# Substitutions in a nanobody designed against a Pedomonas DUF167 family protein

Target, the DUF167 family protein: MNAAAPRSEAGLRVSVRVTPKGGRDAITGASRDEAGQCRLTLKVSAPPAEGAANAAVVALIAKTFQVSKSRVSMLRGDTAREKLLLIEGDMKALEDRFAELERSSS

Starting nanobody, numbered sequentially along its chain: QVQLVETGGGLVQAGGSLRLSCAASGRTSSIEAMAWFRQAPGTEREFVALIWWSGDTNYADSVKGRFVISRDNDKNMAYLQMNSLKSEDTAIYYCGALTAGGVSSTGPSRLYIYWGQGTQVTVSS

This is the structural model for those sequences.
Amino acid sequence: MNAAAPRSEAGLRVSVRVTPKGGRDAITGASRDEAGQCRLTLKVSAPPAEGAANAAVVALIAKTFQVSKSRVSMLRGDTAREKLLLIEGDMKALEDRFAELERSSS
Amino acid sequence: QVQLVETGGGLVQAGGSLRLSCAASGRTSSIEAMAWFRQAPGTEREFVALIWWSGDTNYADSVKGRFVISRDNDKNMAYLQMNSLKSEDTAIYYCGALTAGGVSSTGPSRLYIYWGQGTQVTVSS
């Protein structure tokens, strides 16, 4: 009888390109593609062993957007250099942070 | 809007199997992907598995090789087959529907996620 109220949240979808041989983990670029999709380029020093690079990517993104690692989900590209991530959080804060990165990259 | 209802949770012994189902209703044509997340007591909700409308899938490392996500697009259903269950799989499992067109009018980088109420899975030793 007690039907659940709809529950909804918003998140930032970000495409990332990863360079595994990067020395220090870092965001190396931010832009939007032709459709307006947020894109990041980044490098991680973690070895290419299964999962290690992905964990480093998640940690770097979480730190960059000031969210816990559990708020970062890899939606696509688990074994690829091109990955699609979901970042859950305050959308205003997330979008503002991406805009800051975008400005720093030009 | 999209409404989601999970079923199929329960108590199962370690090594056993369980199949979760998620039925979507409402504006289902806007759904790009269906996903499962889980939350154990004292932890934050974590990603488990996702299936895109195209059929492409992705899994958390902790469940790869043990869990299989699938969907029936005609029935707006998603399923999670959970095999070789471990005590650490104990959690409330939430079905999620990822839409680009939920409440967002600001562009392609915002996803709107609709959640079900969850179904408990308990794995005993």
């Amino acid at each position: 009888m007690n039907a659940a109220a709809p529950r909804s949240e918003a998140g930032l979808r970000v495409s990332v390109r990863v360079t595994p041989k990067g020395g220090r983990d870092a965001i190396t670029g931010a832009s939007r593609d032709e459709a307006g999709q947020c894109r990041l380029t980044l490098k991680v020093s973690a070895p290419p062993a299964e999962g290690a690079a992905n964990a480093a990517v998640v940690a770097l993104i979480a730190k960059t957007f000031q969210v816990s690692k559990s708020r970062v989900s890899m939606l696509r590209g688990d074994t690829a250099r091109e990955k699609l991530l979901l970042i859950e959080g305050d959308m205003k804060a997330l979008e503002d942070r991406f805009a800051e990165l975008e400005r720093s990259s030009s | 809007q999209v409404q989601l209802v999970e079923t199929g949770g329960g108590l199962v012994q370690a090594g056993g199997s369980l199949r979760l189902s998620c039925a979507a209703s409402g504006r289902t044509s806007s759904i790009e992907a269906m996903a499962w997340f889980r939350q154990a007591p004292g932890t934050e909700r974590e990603f488990v598995a996702l299936i895109w409308w195209s059929g492409d899938t992705n899994y958390a490392d902790s469940v790869k090789g043990r869990f299989v996500i699938s969907r029936d697009n005609d029935k707006n259903m998603a399923y999670l087959q959970m095999n070789s269950l471990k005590s650490e799989d104990t959690a409330i499992y939430y079905c999620g529907a990822l839409t680009a067109g939920g409440v967002s009018s600001t562009g392609p980088s915002r996803l709107y996620i609709y959640w079900g109420q969850g179904t408990q899975v308990t794995v005993s030793s």

All structures and binding effects described here were predicted by computer, not measured in a laboratory.

## Candidate 1: W52Q and N58H

The CDR2 substitutions W52Q and N58H were predicted to weaken binding greatly. In the starting design, the binder's Trp52 lay against the target's Leu75, Arg76 and Leu84 and hydrogen-bonded to the Leu75 backbone. Its Asn58 also touched Leu75 and bonded to the backbone of the target's Met74.

The variant could not be placed reliably on the target. Losing tryptophan's broad ring from a leucine-rich patch was a plausible cause, but histidine may have contributed. The starting design remained the running best.

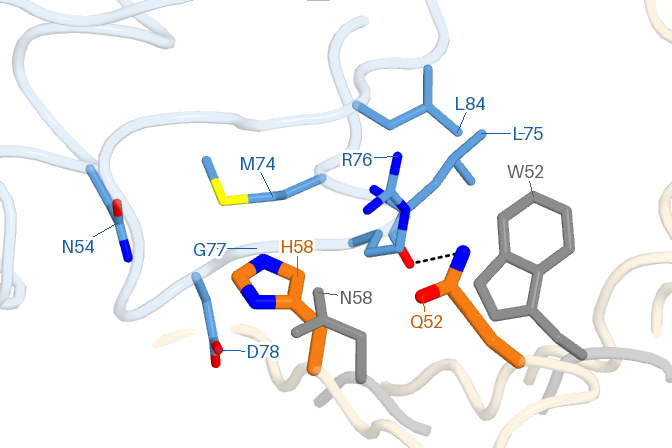
W52Q and N58H near the target's Met74, Leu75, Arg76 and Leu84, with old side chains in gray, new ones in orange and target residues in blue. Each close-up shows one of several predicted models, with close polar atoms joined by dashes; the description keeps to bonds found in a majority of the models.

## Candidate 2: I113V

With I113V in CDR3, predicted binding was sharply reduced. The binder's Ile113 had made a backbone-to-backbone hydrogen bond with the target's Glu9 while its side chain rested on Leu86, both in target strands. Valine is just one carbon smaller, yet no convincing complex emerged. That extra reach toward Leu86 may have helped hold the backbone pairing in place.

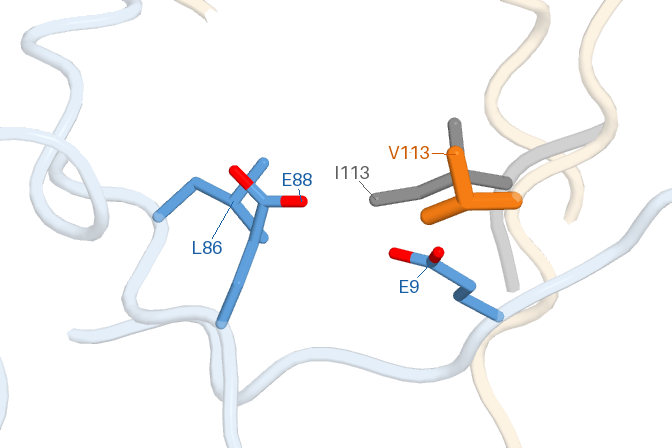
I113V overlaid on the earlier pose, beside the target's Glu9, Leu86 and Glu88.

## Candidate 3: L111R

L111R, also in CDR3, was predicted to bind far more weakly. The binder's Leu111 had paired its backbone with the target's Gly11 and nestled against Arg13 and Leu86. The variant's position was uncertain, but the original contacts suggested a reason: arginine would bring a positive charge next to the target's own arginine and remove a hydrophobic partner for Leu86.

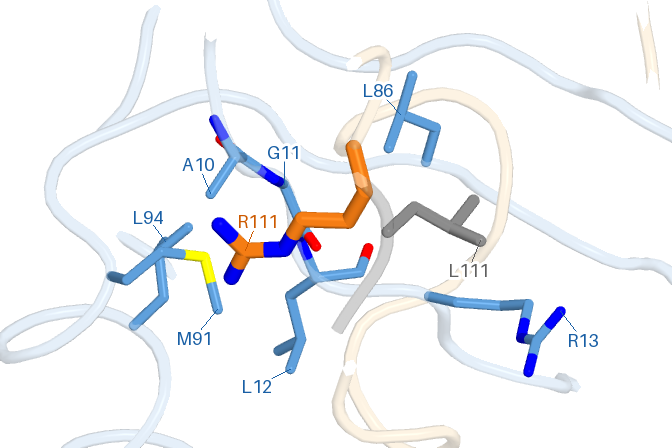
L111R superimposed on the earlier pose, near the target's Gly11, Arg13 and Leu86.

## Candidate 4: N58Y and I113D

Combining N58Y in CDR2 with I113D in CDR3 greatly reduced predicted binding, and left no dependable model of the complex. Tyrosine might not have reproduced the bond from the binder's Asn58 to the target's Met74 backbone. Aspartate would have put a negative charge near the target's Glu9 and hydrophobic Leu86. Either could have been responsible.

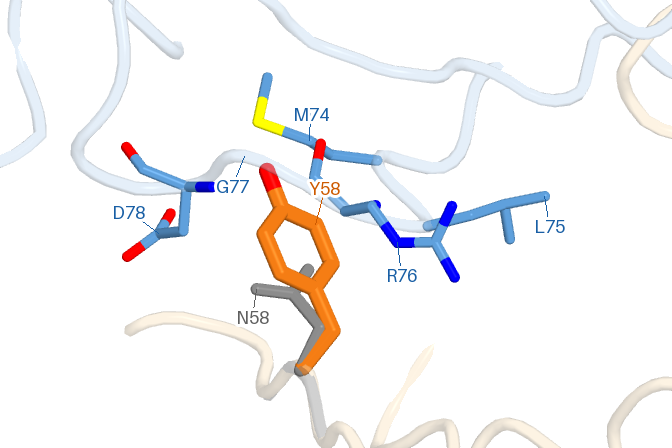
N58Y laid onto the earlier pose, alongside target residues Met74 to Asp78.

## Candidate 5: P108D

The CDR3 substitution P108D was predicted to bind much worse. The binder's Pro108 had only leaned against the target's Gly36, and the variant had no well-defined placement. That modest contact did not explain so large an effect. Proline restrains a loop's backbone, so a more flexible, charged residue may have unsettled CDR3.

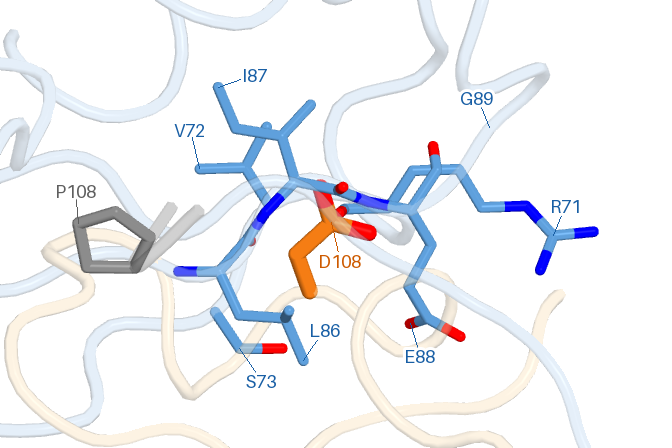
P108D overlaid on the earlier pose, with the target's Arg71, Ser73, Leu86 and Glu88.

## Candidate 6: N58W, S109M, L111S and I113N

Predicted binding fell steeply with N58W in CDR2 plus S109M, L111S and I113N in CDR3. The binder's Ser109 had hydrogen-bonded to the backbones of the target's Arg13 and Cys38. Methionine removed its hydroxyl, tryptophan added bulk near the target's Leu75, and both Leu111 and Ile113 of the binder became polar where they had covered the target's Leu86. No trustworthy arrangement was found, and the loss could not be assigned to one substitution.

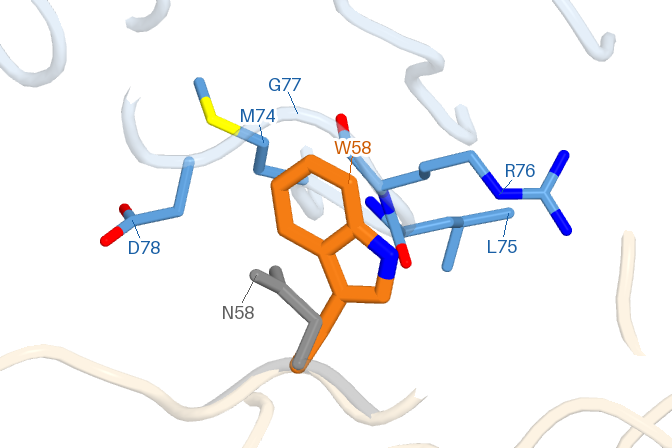
N58W superimposed on the earlier pose, next to target residues Met74 to Asp78.

## Candidate 7: S109V

On its own, S109V was predicted to weaken binding severely. The binder's Ser109 had sat against the target's Cys38 and bonded to its backbone, whereas the valine variant did not settle into a credible complex. Valine has no hydroxyl and branches close to the main chain, so it may have lost a polar contact or crowded this part of CDR3.

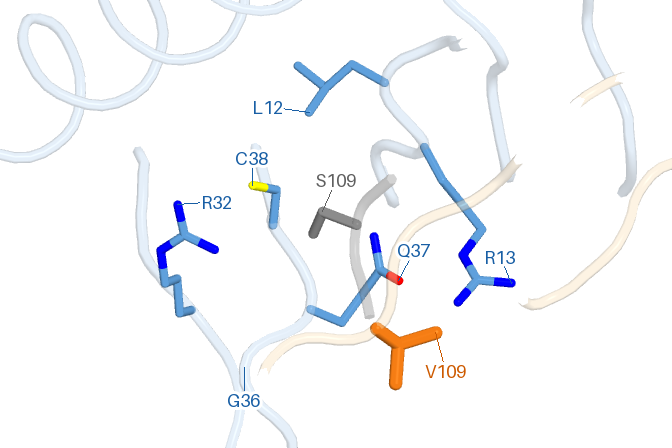
S109V laid onto the earlier pose, among the target's Arg13, Gly36, Gln37 and Cys38.

## Candidate 8: I113S

I113S was also predicted to bind far worse, with its placement unresolved. Serine could in principle keep the backbone bond to the target's Glu9, but offers little to cover the target's Leu86. Together with I113V, this suggested that the position needed a sizeable hydrophobic side chain as well as backbone pairing.

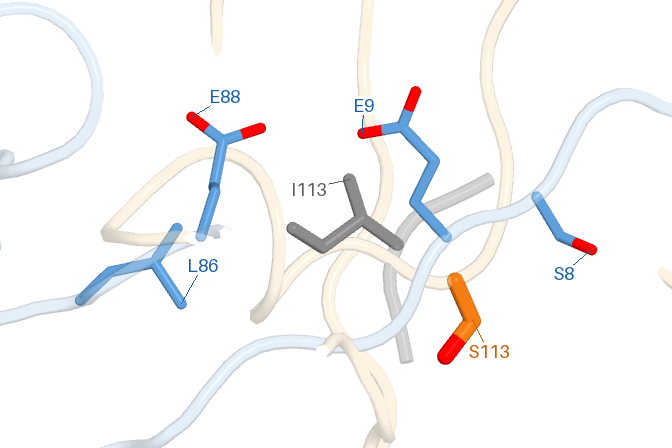
I113S overlaid on the earlier pose, near the target's Ser8, Glu9, Leu86 and Glu88.

## Candidate 9: N58D and P108R

N58D with P108R produced a large drop in predicted binding and no reliable complex. Aspartate lacks the hydrogen-bond donor that the binder's Asn58 could offer the target's Met74 backbone. Arginine replaced the compact proline beside the target's Gly36 with a long, charged chain. Their effects could not be separated, and the starting design was still the running best.

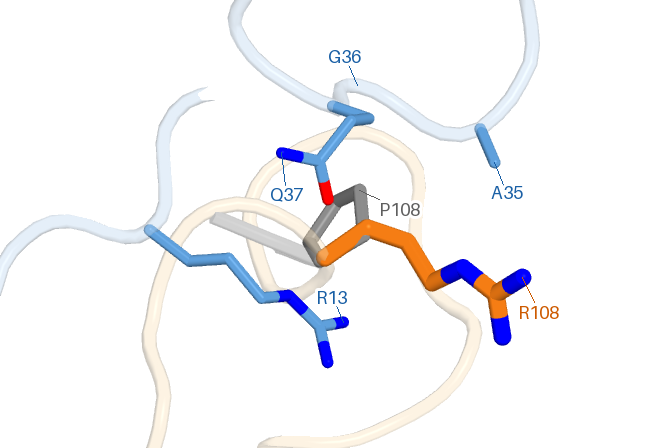
P108R with the target's Arg13, Ala35, Gly36 and Gln37.

## Candidate 10: P108V, L111I, Y112M and Y114V

With P108V, L111I, Y112M and Y114V, all in CDR3, predicted binding was improved. Where proline had touched the target's Gly36, the binder's Val108 met Leu12, Cys38 and Glu95. Its Ile111 kept the backbone bond to the target's Gly11 and lay against Gly11 and Arg13, but gave up Leu86. Its Met112 stretched along the target's Ser8, Glu9 and Ala10, where tyrosine had covered only Ala10. Its Val114 merely grazed the target's Arg7 and Ser8, loosening the old contact with Ser8.

The loop appeared to have reseated itself. The binder's Ser104 and Thr106 gained hydrogen bonds to the target's Glu95, and Thr106 also bonded to the target's Arg32, while the binder's Ser109 lost its bonds to Arg13 and Cys38. No single substitution could take the credit, although proline was evidently replaceable in this setting. All four were carried forward as the running best.

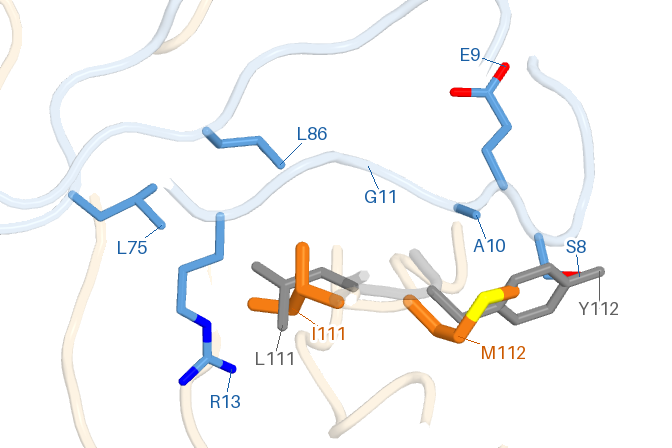
L111I and Y112M beside target residues Ser8 to Gly11, Arg13 and Leu86.

## Candidate 11: W53R and M112K

Adding W53R in CDR2 and M112K in CDR3 was predicted to strengthen binding. Neither tryptophan nor arginine at binder position 53 made lasting contact with the target. The binder's Lys112 retained only the target's Ser8 from methionine's contacts, and its Thr106 lost the bond to the target's Glu95.

These contacts did not account for the gain. Lysine's charge might have suited the target's nearby Glu9, though no salt bridge appeared. This candidate became the running best, with both substitutions kept.

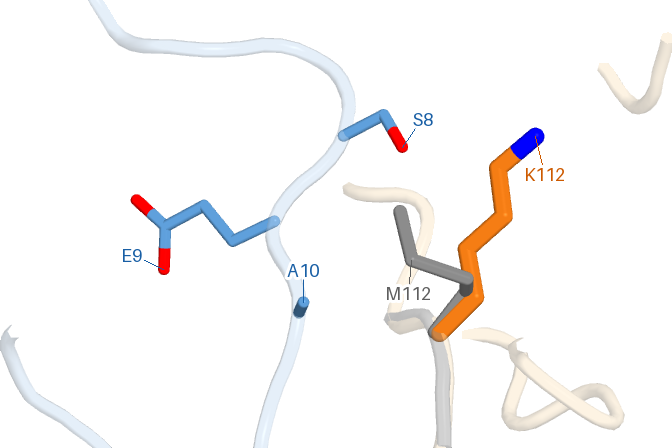
M112K next to the target's Ser8, Glu9 and Ala10.

## Candidate 12: E32Q, L50M, V108Y and K112T

E32Q in CDR1, L50M in CDR2, and V108Y and K112T in CDR3 were together predicted to bind much more weakly. The salt bridge from the binder's Glu32 to the target's Arg13 became a hydrogen bond. The binder's Met50 still met the target's Leu75, while its Thr112 only brushed target residues Ser8 to Ala10.

The binder's Tyr108 kept valine's contacts with the target's Cys38 and Glu95, added Arg32 and Phe98, and hydrogen-bonded to Glu102 and the Ala99 backbone. A wider footprint at one position thus did not guarantee a better design, and the set was dropped.

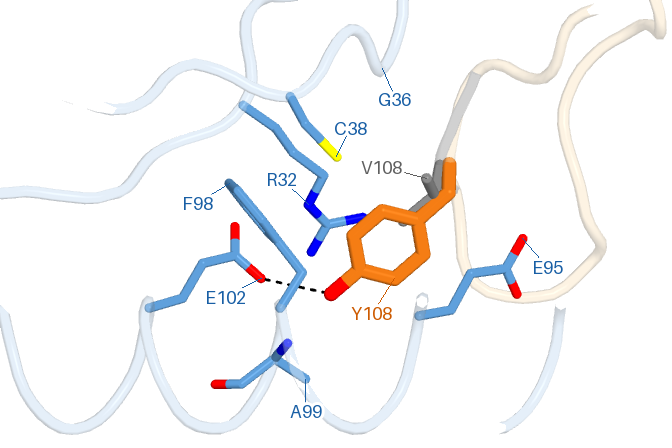
V108Y among the target's Arg32, Cys38, Glu95, Phe98, Ala99 and Glu102.

## Candidate 13: I111V

I111V left predicted binding essentially unchanged. The binder's Val111 preserved the backbone bond to the target's Gly11 and the contact with Arg13, exchanging side-chain packing against Gly11 for packing against Leu86. The two branched, hydrophobic residues seemed about equally suitable, and the running best kept isoleucine.

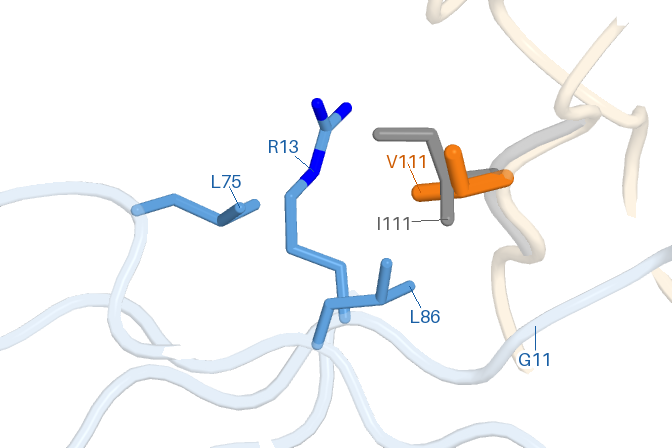
I111V near the target's Gly11, Arg13, Leu75 and Leu86.

## Candidate 14: L50M

L50M alone greatly reduced predicted binding. Like the binder's Leu50, methionine rested against the target's Leu75, so the local contact did not explain the result. Elsewhere, the framework's Glu44 gained packing against the target's Ser70 but lost its salt bridge to Arg71, and the framework's Trp115 lost its backbone bond to the target's Arg7.

The longer, unbranched side chain may have shifted how the whole nanobody sat. It could also have accounted for much of the loss in candidate 12. Leucine stayed.

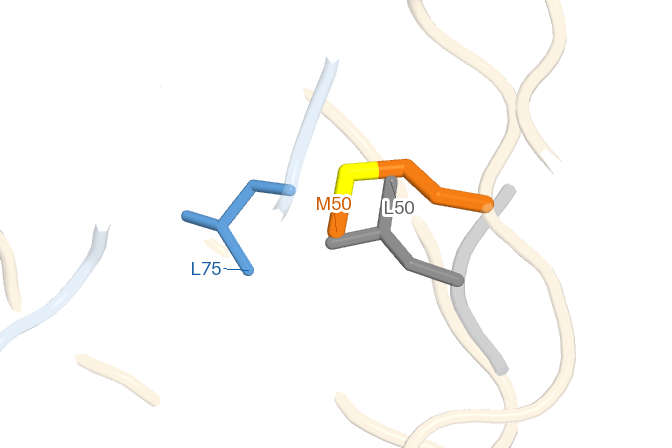
L50M beside the target's Leu75.

## Candidate 15: E32D and S104N

With E32D in CDR1 and S104N in CDR3, predicted binding was about the same. The binder's shorter Asp32 no longer held the salt bridge to the target's Arg13. Its Asn104 lay against and hydrogen-bonded to the target's Glu95, which serine had scarcely reached in the running best, and its Ile111 shifted its packing from the target's Gly11 to Leu86. The changes may have offset each other, or each may have mattered little. Neither substitution was kept.

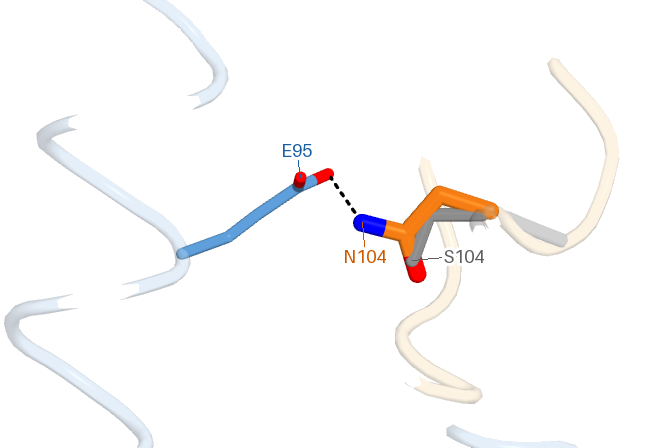
S104N with the target's Glu95.

## Candidate 16: S54D, G101L, S109Y and V114Y

S54D in CDR2, joined by G101L, S109Y and V114Y in CDR3, was predicted to bind worse. Binder position 54 stayed clear of the target, and the new Leu101 only skimmed the target's Ala10. The binder's Tyr109 kept serine's backbone bond and packing with the target's Gly36 and added Arg13, while its Tyr114 settled against the target's Pro6 and Ser8.

The binder's Asp56 gained a salt bridge to the target's Arg76, and its Thr106 regained the bond to Glu95. However, salt bridges from the binder's Glu44 and Arg110 to the target's Arg71 and Glu95, respectively, disappeared. Those losses may have outweighed the gains, and the running best stood.

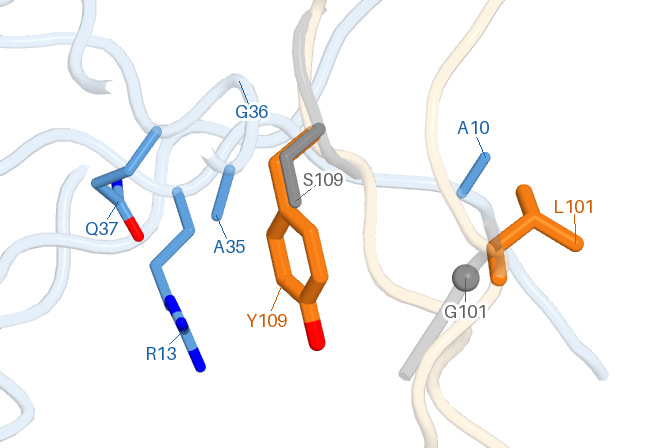
S109Y and G101L with the target's Ala10, Arg13, Ala35, Gly36 and Gln37.

## Candidate 17: I111F

I111F was predicted to bind more tightly. The binder's Phe111 retained the backbone bond to the target's Gly11 and the contact with Arg13, and its ring reached the target's Leu75, Leu84 and Leu86. It probably filled a hydrophobic patch that the smaller side chains had covered only partly.

Nearby, the binder's Phe47 gained contact with the target's Leu75 as its Leu98 lost it. The binder's Ser109 traded packing against the target's Gly36 for hydrogen bonds to the Ala35 and Gln37 backbones. This candidate became the running best.

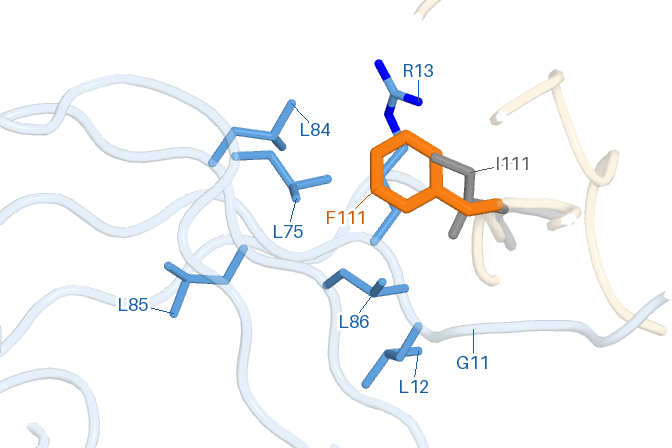
I111F among the target's Gly11, Arg13, Leu75, Leu84 and Leu86.

## The final design

Candidate 17 was the best design overall. It differed from the start by W53R, P108V, L111F, Y112K and Y114V, and was predicted to bind far better, with a confidently modelled interface.

Final sequence: QVQLVETGGGLVQAGGSLRLSCAASGRTSSIEAMAWFRQAPGTEREFVALIWRSGDTNYADSVKGRFVISRDNDKNMAYLQMNSLKSEDTAIYYCGALTAGGVSSTGVSRFKIVWGQGTQVTVSS

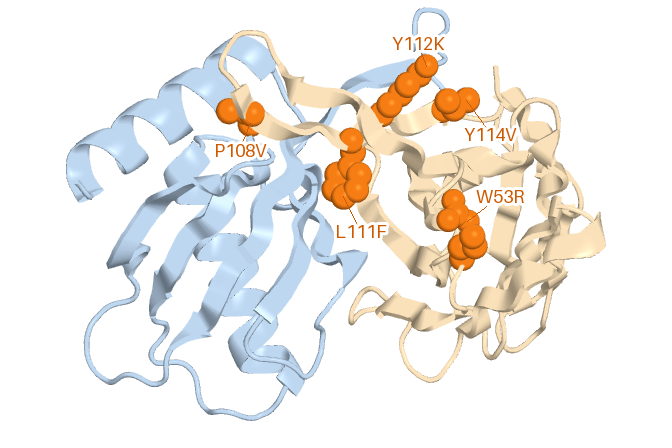
The whole final complex, with the target in pale blue, the binder in pale orange and side chains that differ from the start as orange spheres.

## What this target wants from a binder

The predictions favor a CDR3 that pairs its backbone with the target's Arg7 to Arg13 stretch, through binder positions 109, 111 and 113 and the adjoining Trp115, while hydrophobic side chains cover the target's Leu75, Leu84 and Leu86. Phenylalanine did best at binder position 111, isoleucine was preferred at 113, and leucine beat methionine at 50. The binder's Trp52 and Asn58 combined packing with hydrogen bonds to the target's backbone and look worth keeping, though neither was changed alone.

Around this core, the predictions favor serine at binder position 109 and are compatible with valine at 108. They also suggest preserving the salt bridges from the binder's Glu44 to the target's Arg71 and from its Arg110 to the target's Glu95. Binder positions 112 and 114 appeared more adaptable.

The substitutions to avoid, on these predictions, are charged residues at binder positions 108 and 111, smaller or polar ones at 113, valine at 109 and methionine at 50. Even a conservative substitution could be costly here, so each should be judged by its modelled effect on the whole interface.